User: What is the target, and where does the binder sit on it? These are the sequences.

Target: MTSIVSAEVAYPAPYPIIDEWNYGVNDNYGYSDYYVKSPNNIGSKSSITNLWGTVKSSDSQKYGWAMSSSTKSWNDVRLNAHWNYFKF

Starting minibinder: DEEEERLQRRLRRLILALLRRLARKRGVSVAELADVVEREAVEADAAAAGEQPVANVRYTGGVPDDSDPAYRRRNLRMKLYMLRILERRAARDQ

Folding the sequences together gives this model.
Amino acid sequence: MTSIVSAEVAYPAPYPIIDEWNYGVNDNYGYSDYYVKSPNNIGSKSSITNLWGTVKSSDSQKYGWAMSSSTKSWNDVRLNAHWNYFKF
Amino acid sequence: DEEEERLQRRLRRLILALLRRLARKRGVSVAELADVVEREAVEADAAAAGEQPVANVRYTGGVPDDSDPAYRRRNLRMKLYMLRILERRAARDQ
């Protein structure tokens, strides 16, 4: 039923941003948790979309983790995970 | 608008039907075939624009905004490429 998907950790933003991105997607579920640790005027965004580009979940936080997750319906086909940062 | 939503739903149904049929013939999951076809569509779109294709469309920087008309137009364009690719593959299997 639920297939194994490895939880992934990455640090995708360019220096000097210090961040962490925890994400994972399987056949039933996807999540995207993103956090800019420094500098403190950079916020965090995350989202989950499907094959069609529809946003299934999104979050945006000036401070703290932006956390998004969604289950997958059959017509989503598959889920995708996204991160971003923003200056504020 | 409502007409665009009807077009999007119709395209999704056509693409999904072709994905299910062709994936069954190839013995792969619908998601696996969709990944292959989407990669081809991304490459075709980038070539038409004279641009480098995006390396990974599943795990990307940038947060999609599906209320943005430009994003919706890009999604529509990608679906049309996918449909064309799937139709070509289905014809070859005949």

Expert: The target is a bacteriocin from Lactobacillales, or possibly one domain of it. The site spans several strands and the loops bearing its Leu51, Trp52 and Arg78. The 94-residue binder lays a short strand alongside target Ala81 to Trp83, while its helices meet the loops. All structures and outcomes here are computed predictions about the interface, not measurements.

User: For the first step, tell me what changing the binder's alanine 34 to tyrosine and tyrosine 59 to phenylalanine does to affinity.

Expert: It lowers predicted affinity sharply. In the parent, meaning the best design so far, Ala34 on helix 2 grazes target Leu51, Val77 and Arg78, while Tyr59 on the strand rests against target Tyr23, Val25 and Ala81. The variant cannot be placed reliably, and this step alone cannot separate the two substitutions.

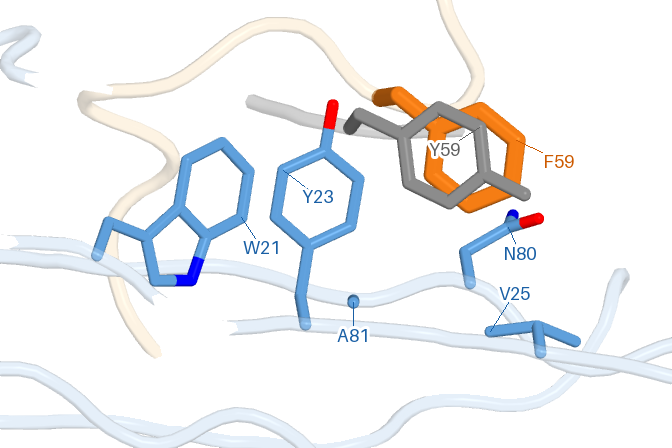
Tyrosine 59 to phenylalanine, with the old side chain gray, the new one orange, and target Trp21, Tyr23, Val25, Asn80 and Ala81 blue. In every panel, a dashed line is a polar contact in that particular model; a bond that most other predictions lack is treated as absent in the text.

User: State whether alanine 34 to aspartate is favourable or unfavourable for binding.

Expert: Strongly unfavourable, by prediction. Again no dependable complex emerges. Both variants that replace Ala34 fare badly, suggesting that the space beside target Leu51 suits a small, nonpolar side chain.

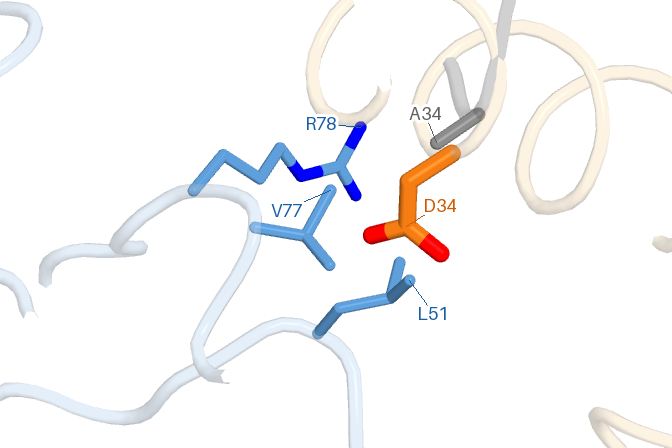
Alanine 34 to aspartate, overlaid on the parent's pose, beside target Leu51, Val77 and Arg78.

User: Is arginine 58 to glycine expected to be affinity-enhancing or affinity-reducing?

Expert: Expected to be reducing. Arg58, just before the binder's strand, lies against target Arg78 and Asn80 and hydrogen-bonds to the backbone of target Leu79 and Ala81. Glycine only brushes target Trp21, and binder Tyr59 loses its packing too. The arginine probably anchors this segment despite the positive charge nearby.

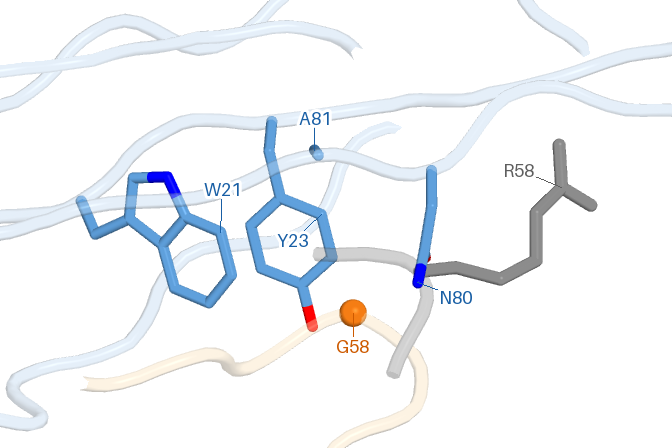
Arginine 58 to glycine, with the parent overlaid on the new pose, near target Trp21, Tyr23, Asn80 and Ala81.

User: True or false: the variant with leucine 16 to tyrosine and tyrosine 59 to phenylalanine would outperform the parent.

Expert: True, it is predicted to bind better, and it becomes the parent. On helix 1, Leu16 hardly reaches the target, whereas Tyr16 settles against target Trp74 and Val77. Phe59 keeps the packing of the tyrosine it replaces and adds target Trp21. Both rings plausibly cover more nonpolar surface, but neither can take the credit alone.

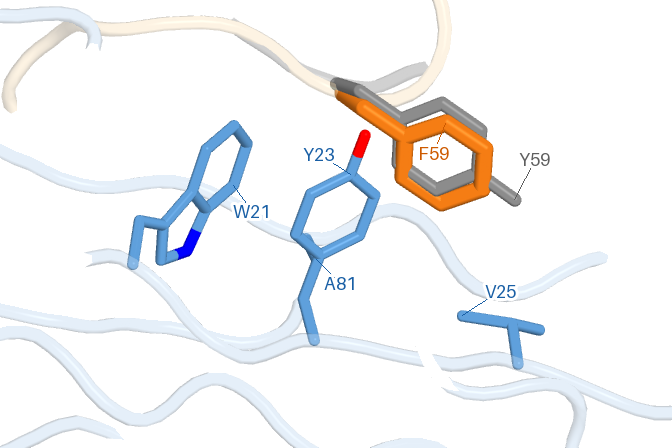
Tyrosine 59 to phenylalanine among target Trp21, Tyr23, Val25 and Ala81.

User: Report the expected binding outcome of arginine 58 to methionine with phenylalanine 59 to tryptophan.

Expert: Likely much impaired relative to the parent. Met58 gives up the arginine's hydrogen bonds and merely skims target His82 and Trp83. Trp59 leaves the phenylalanine's aromatic patch and finds no stable partner. The segment appears to slip, and either substitution could be responsible.

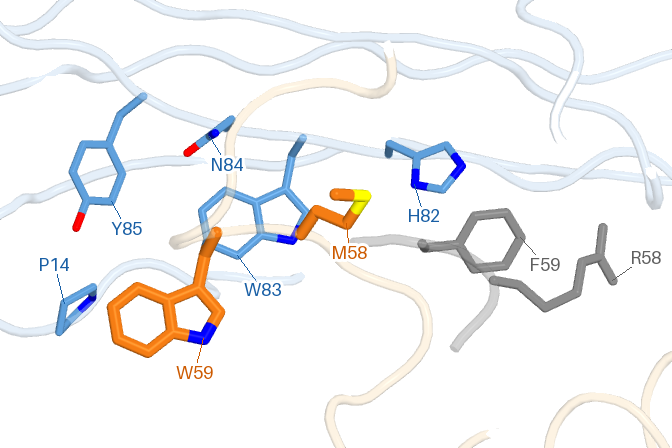
Arginine 58 to methionine and phenylalanine 59 to tryptophan, with the parent overlaid on the new pose, near target Pro14 and His82 to Tyr85.

User: Predict the consequence of glutamate 38 to isoleucine for target engagement.

Expert: Probably far weaker engagement. From helix 2, Glu38 leans on target Leu51 and hydrogen-bonds to target Asn80. Isoleucine's side chain cannot make that bond and only grazes target Arg78. Binder Arg58 also loses its bond to Asn80, suggesting a connected polar network.

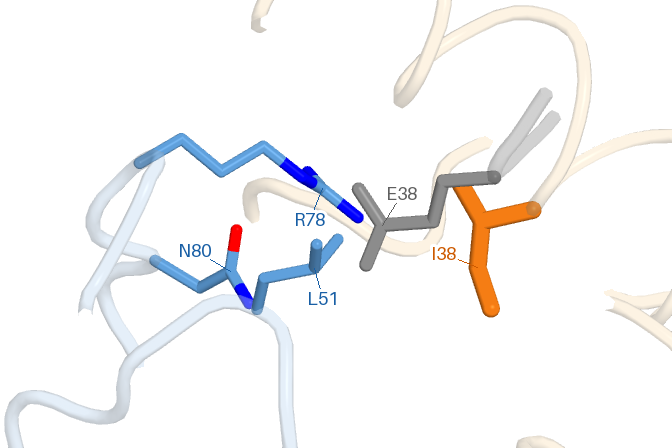
Glutamate 38 to isoleucine beside target Leu51, Arg78 and Asn80.

User: Tell me what valine 57 to leucine does to affinity.

Expert: It lowers modelled affinity greatly. Val57, in a binder loop, has only marginal contact with target Asn80, and leucine makes no consistent contact. Elsewhere, binder Glu38 trades its bond to Asn80 for a salt bridge with target Arg78. The contacts do not readily explain so large a loss.

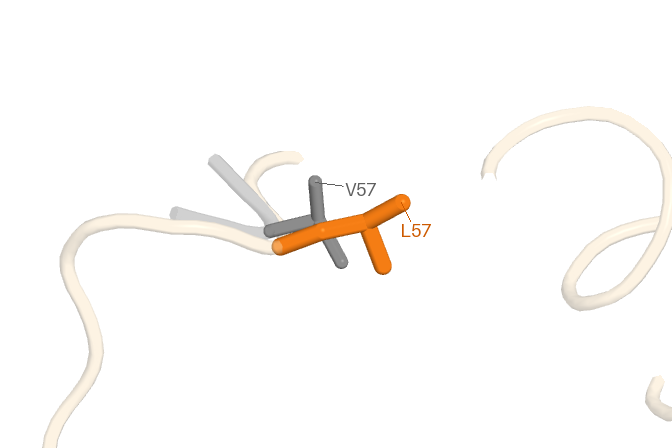
Valine 57 to leucine, with no target residue near enough to show.

User: Is arginine 12 to tyrosine favourable or unfavourable for binding?

Expert: Unfavourable, as computed. Both side chains reach from helix 1 to target Trp52. Binder Glu38, however, lets go of target Leu51 and Asn80 and pairs with target Arg78, so the cost may be indirect.

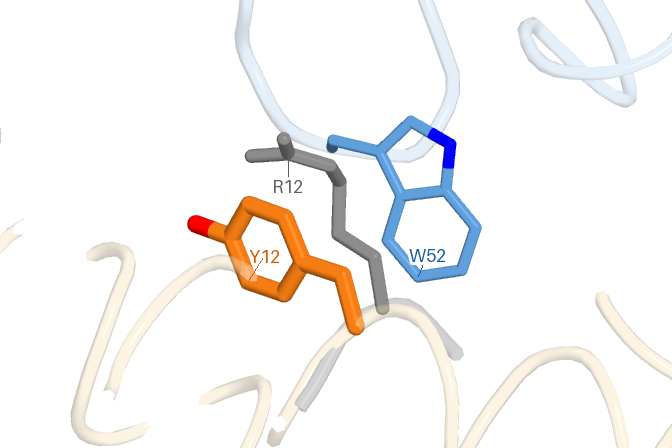
Arginine 12 to tyrosine beside target Trp52.

User: Are leucine 19 to aspartate and phenylalanine 59 to histidine together expected to enhance or reduce affinity?

Expert: Expected to reduce it severely. Leu19 on helix 1 lightly touches target Leu51, and Phe59 covers the patch around target Tyr23. The variant has no trustworthy bound arrangement. Polar groups may suit these hydrophobic places poorly, though their separate effects are unknown.

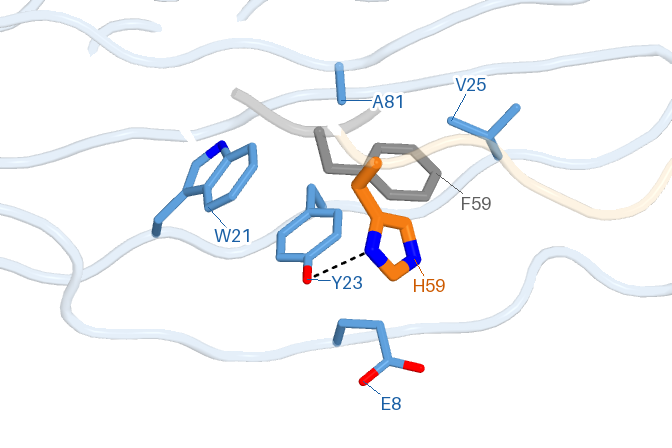
Phenylalanine 59 to histidine near target Glu8, Trp21, Tyr23, Val25 and Ala81.

User: True or false: alanine 31 to glutamine would outperform the parent.

Expert: False, it is predicted to underperform. Ala31 on helix 2 sits against target Arg78. Glutamine instead contacts target Val77 and hydrogen-bonds to its backbone, but binder Glu38 loses target Leu51 and Asn80, and binder Phe59 loses target Trp21. The new bond apparently does not repay those losses.

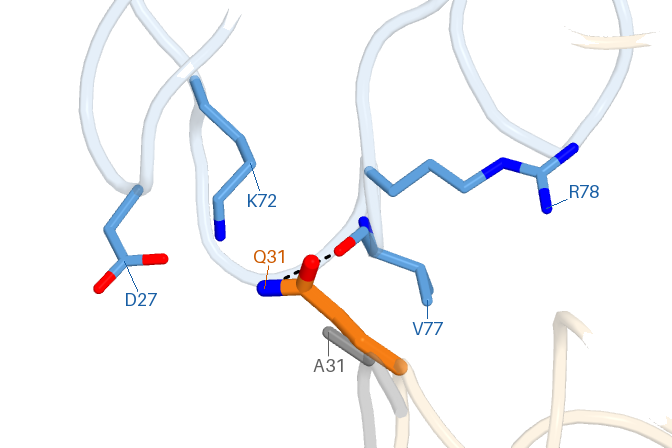
Alanine 31 to glutamine near target Asp27, Lys72, Val77 and Arg78.

User: Report the expected binding outcome of leucine 19 to tryptophan.

Expert: Likely heavily impaired relative to the parent. Leucine only just meets target Leu51, yet with tryptophan the binder's placement becomes uncertain. The large ring may disturb the packing of the binder's own helices.

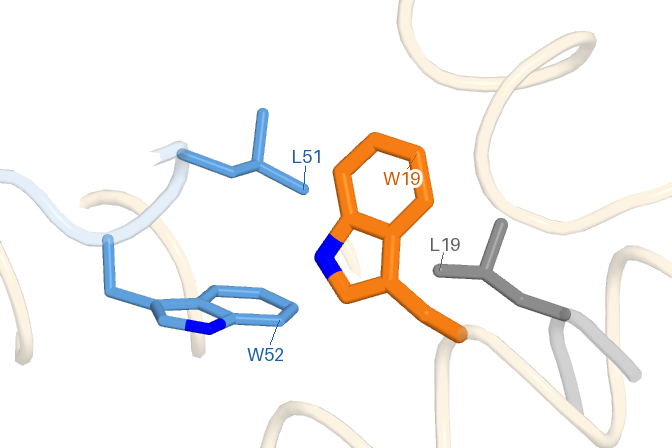
Leucine 19 to tryptophan beside target Leu51 and Trp52.

User: Predict the consequence of glycine 61 to aspartate for engagement.

Expert: Probably much weaker engagement. Gly61, on the binder's strand, brushes target Trp83. Aspartate only skims target Asn84, and binder Phe59 loses contact with target Ala81. A charge without a good partner may be costly here.

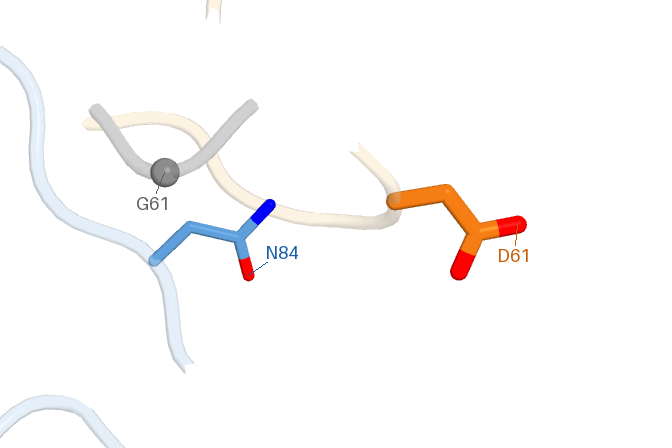
Glycine 61 to aspartate, with the parent overlaid on the new pose, beside target Asn84.

User: Tell me what arginine 12 to glutamate does to affinity.

Expert: It raises predicted affinity, and the substitution joins the parent. Glutamate rests on target Trp52 as arginine does, while binder Lys79 loses a hydrogen bond to that residue's backbone. The contacts do not explain the gain, although an acid might ease repulsion within the arginine-rich helix 1.

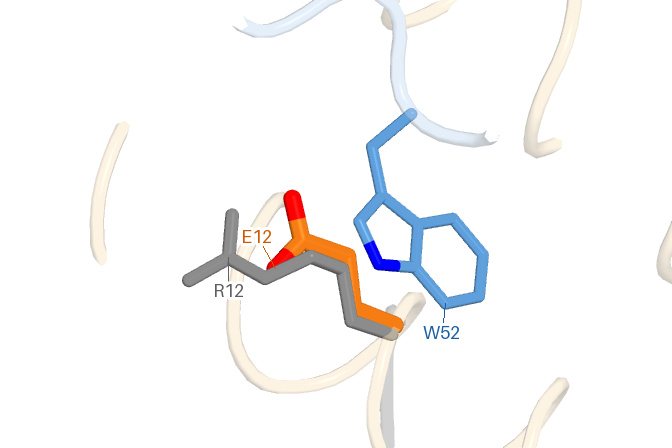
Arginine 12 to glutamate beside target Trp52.

User: State whether phenylalanine 59 to tryptophan alone is favourable or unfavourable.

Expert: Unfavourable for predicted binding. Phenylalanine fits against target Trp21, Tyr23, Val25 and Ala81, whereas tryptophan only grazes target Trp83. Binder Thr60 loses its backbone pairing with Ala81, and binder Arg58 its bonds to target Leu79 and Asn80. The larger ring seems to dislodge the strand.

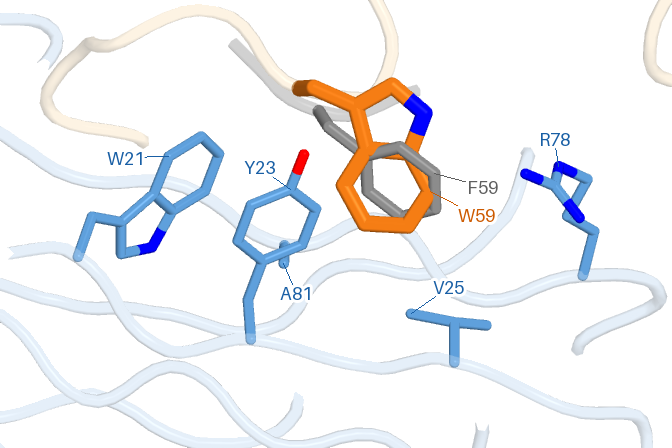
Phenylalanine 59 to tryptophan near target Trp21, Tyr23, Val25, Arg78 and Ala81.

User: Is glutamate 12 to tryptophan expected to be affinity-enhancing or affinity-reducing?

Expert: Expected to be strongly reducing. Contact with target Trp52 persists, but binder Glu38 again parts from target Leu51 and Asn80, as it does with tyrosine at 12. An aromatic ring here may shift how the helices sit.

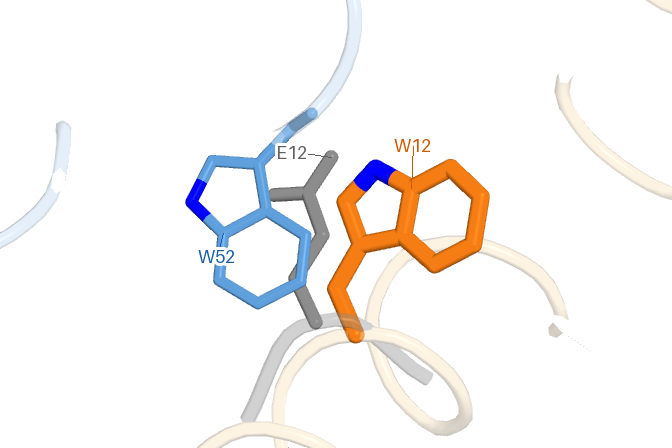
Glutamate 12 to tryptophan beside target Trp52.

User: True or false: glycine 61 to asparagine would outperform the parent.

Expert: True, it is predicted to bind better, and it is carried forward. Where glycine scarcely meets the target, asparagine lies against target Trp83, hydrogen-bonds to its backbone and also bonds to target Asn84. Asparagine resembles aspartate in size, but its neutral amide can donate hydrogen bonds, which may explain their opposite outcomes.

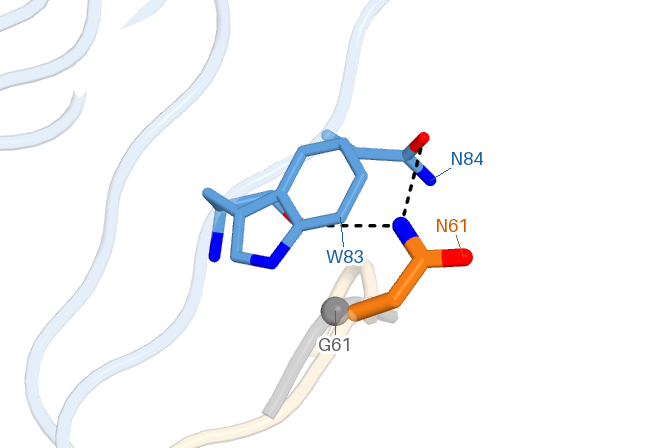
Glycine 61 to asparagine beside target Trp83 and Asn84.

User: Which design is best overall?

Expert: The one combining arginine 12 to glutamate, leucine 16 to tyrosine, tyrosine 59 to phenylalanine and glycine 61 to asparagine. Its interface is modelled with confidence, and it is predicted to bind far better than the starting design.

Final sequence: DEEEERLQRRLERLIYALLRRLARKRGVSVAELADVVEREAVEADAAAAGEQPVANVRFTNGVPDDSDPAYRRRNLRMKLYMLRILERRAARDQ

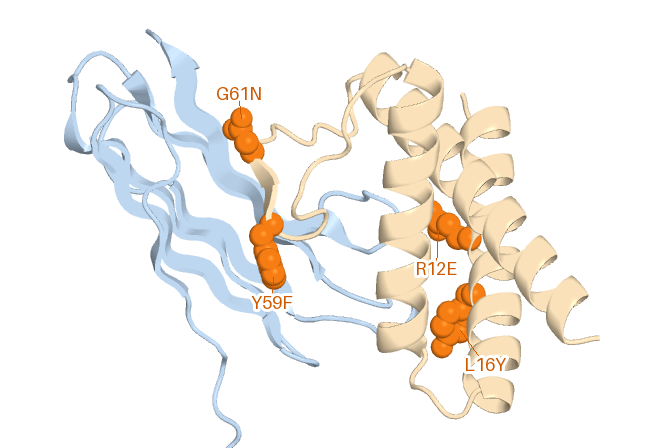
The final complex, with the target pale blue, the binder pale orange and the substituted side chains as orange spheres.

User: What does this target want from a binder?

Expert: The predictions favour a strand paired with the backbone of target Ala81 and Trp83 through binder Arg58, Thr60 and Gly62. Along it, they favour arginine's hydrogen bonding at 58, a phenylalanine-sized ring at 59 for the patch around target Tyr23, and a neutral amide at 61.

On the binder's helices, they favour glutamate at 38 for target Leu51, Arg78 and Asn80, small alanines at 31 and 34, leucine at 19, and glutamate at 12 beside target Trp52. Tyrosine at 16 reaches target Trp74 and Val77, though its support comes only in combination with Phe59.

They disfavour aromatics at 12, tryptophan at 19 or 59, aspartate at 34 or 61, glutamine at 31, isoleucine at 38, glycine at 58, and even the modest change from valine to leucine at 57.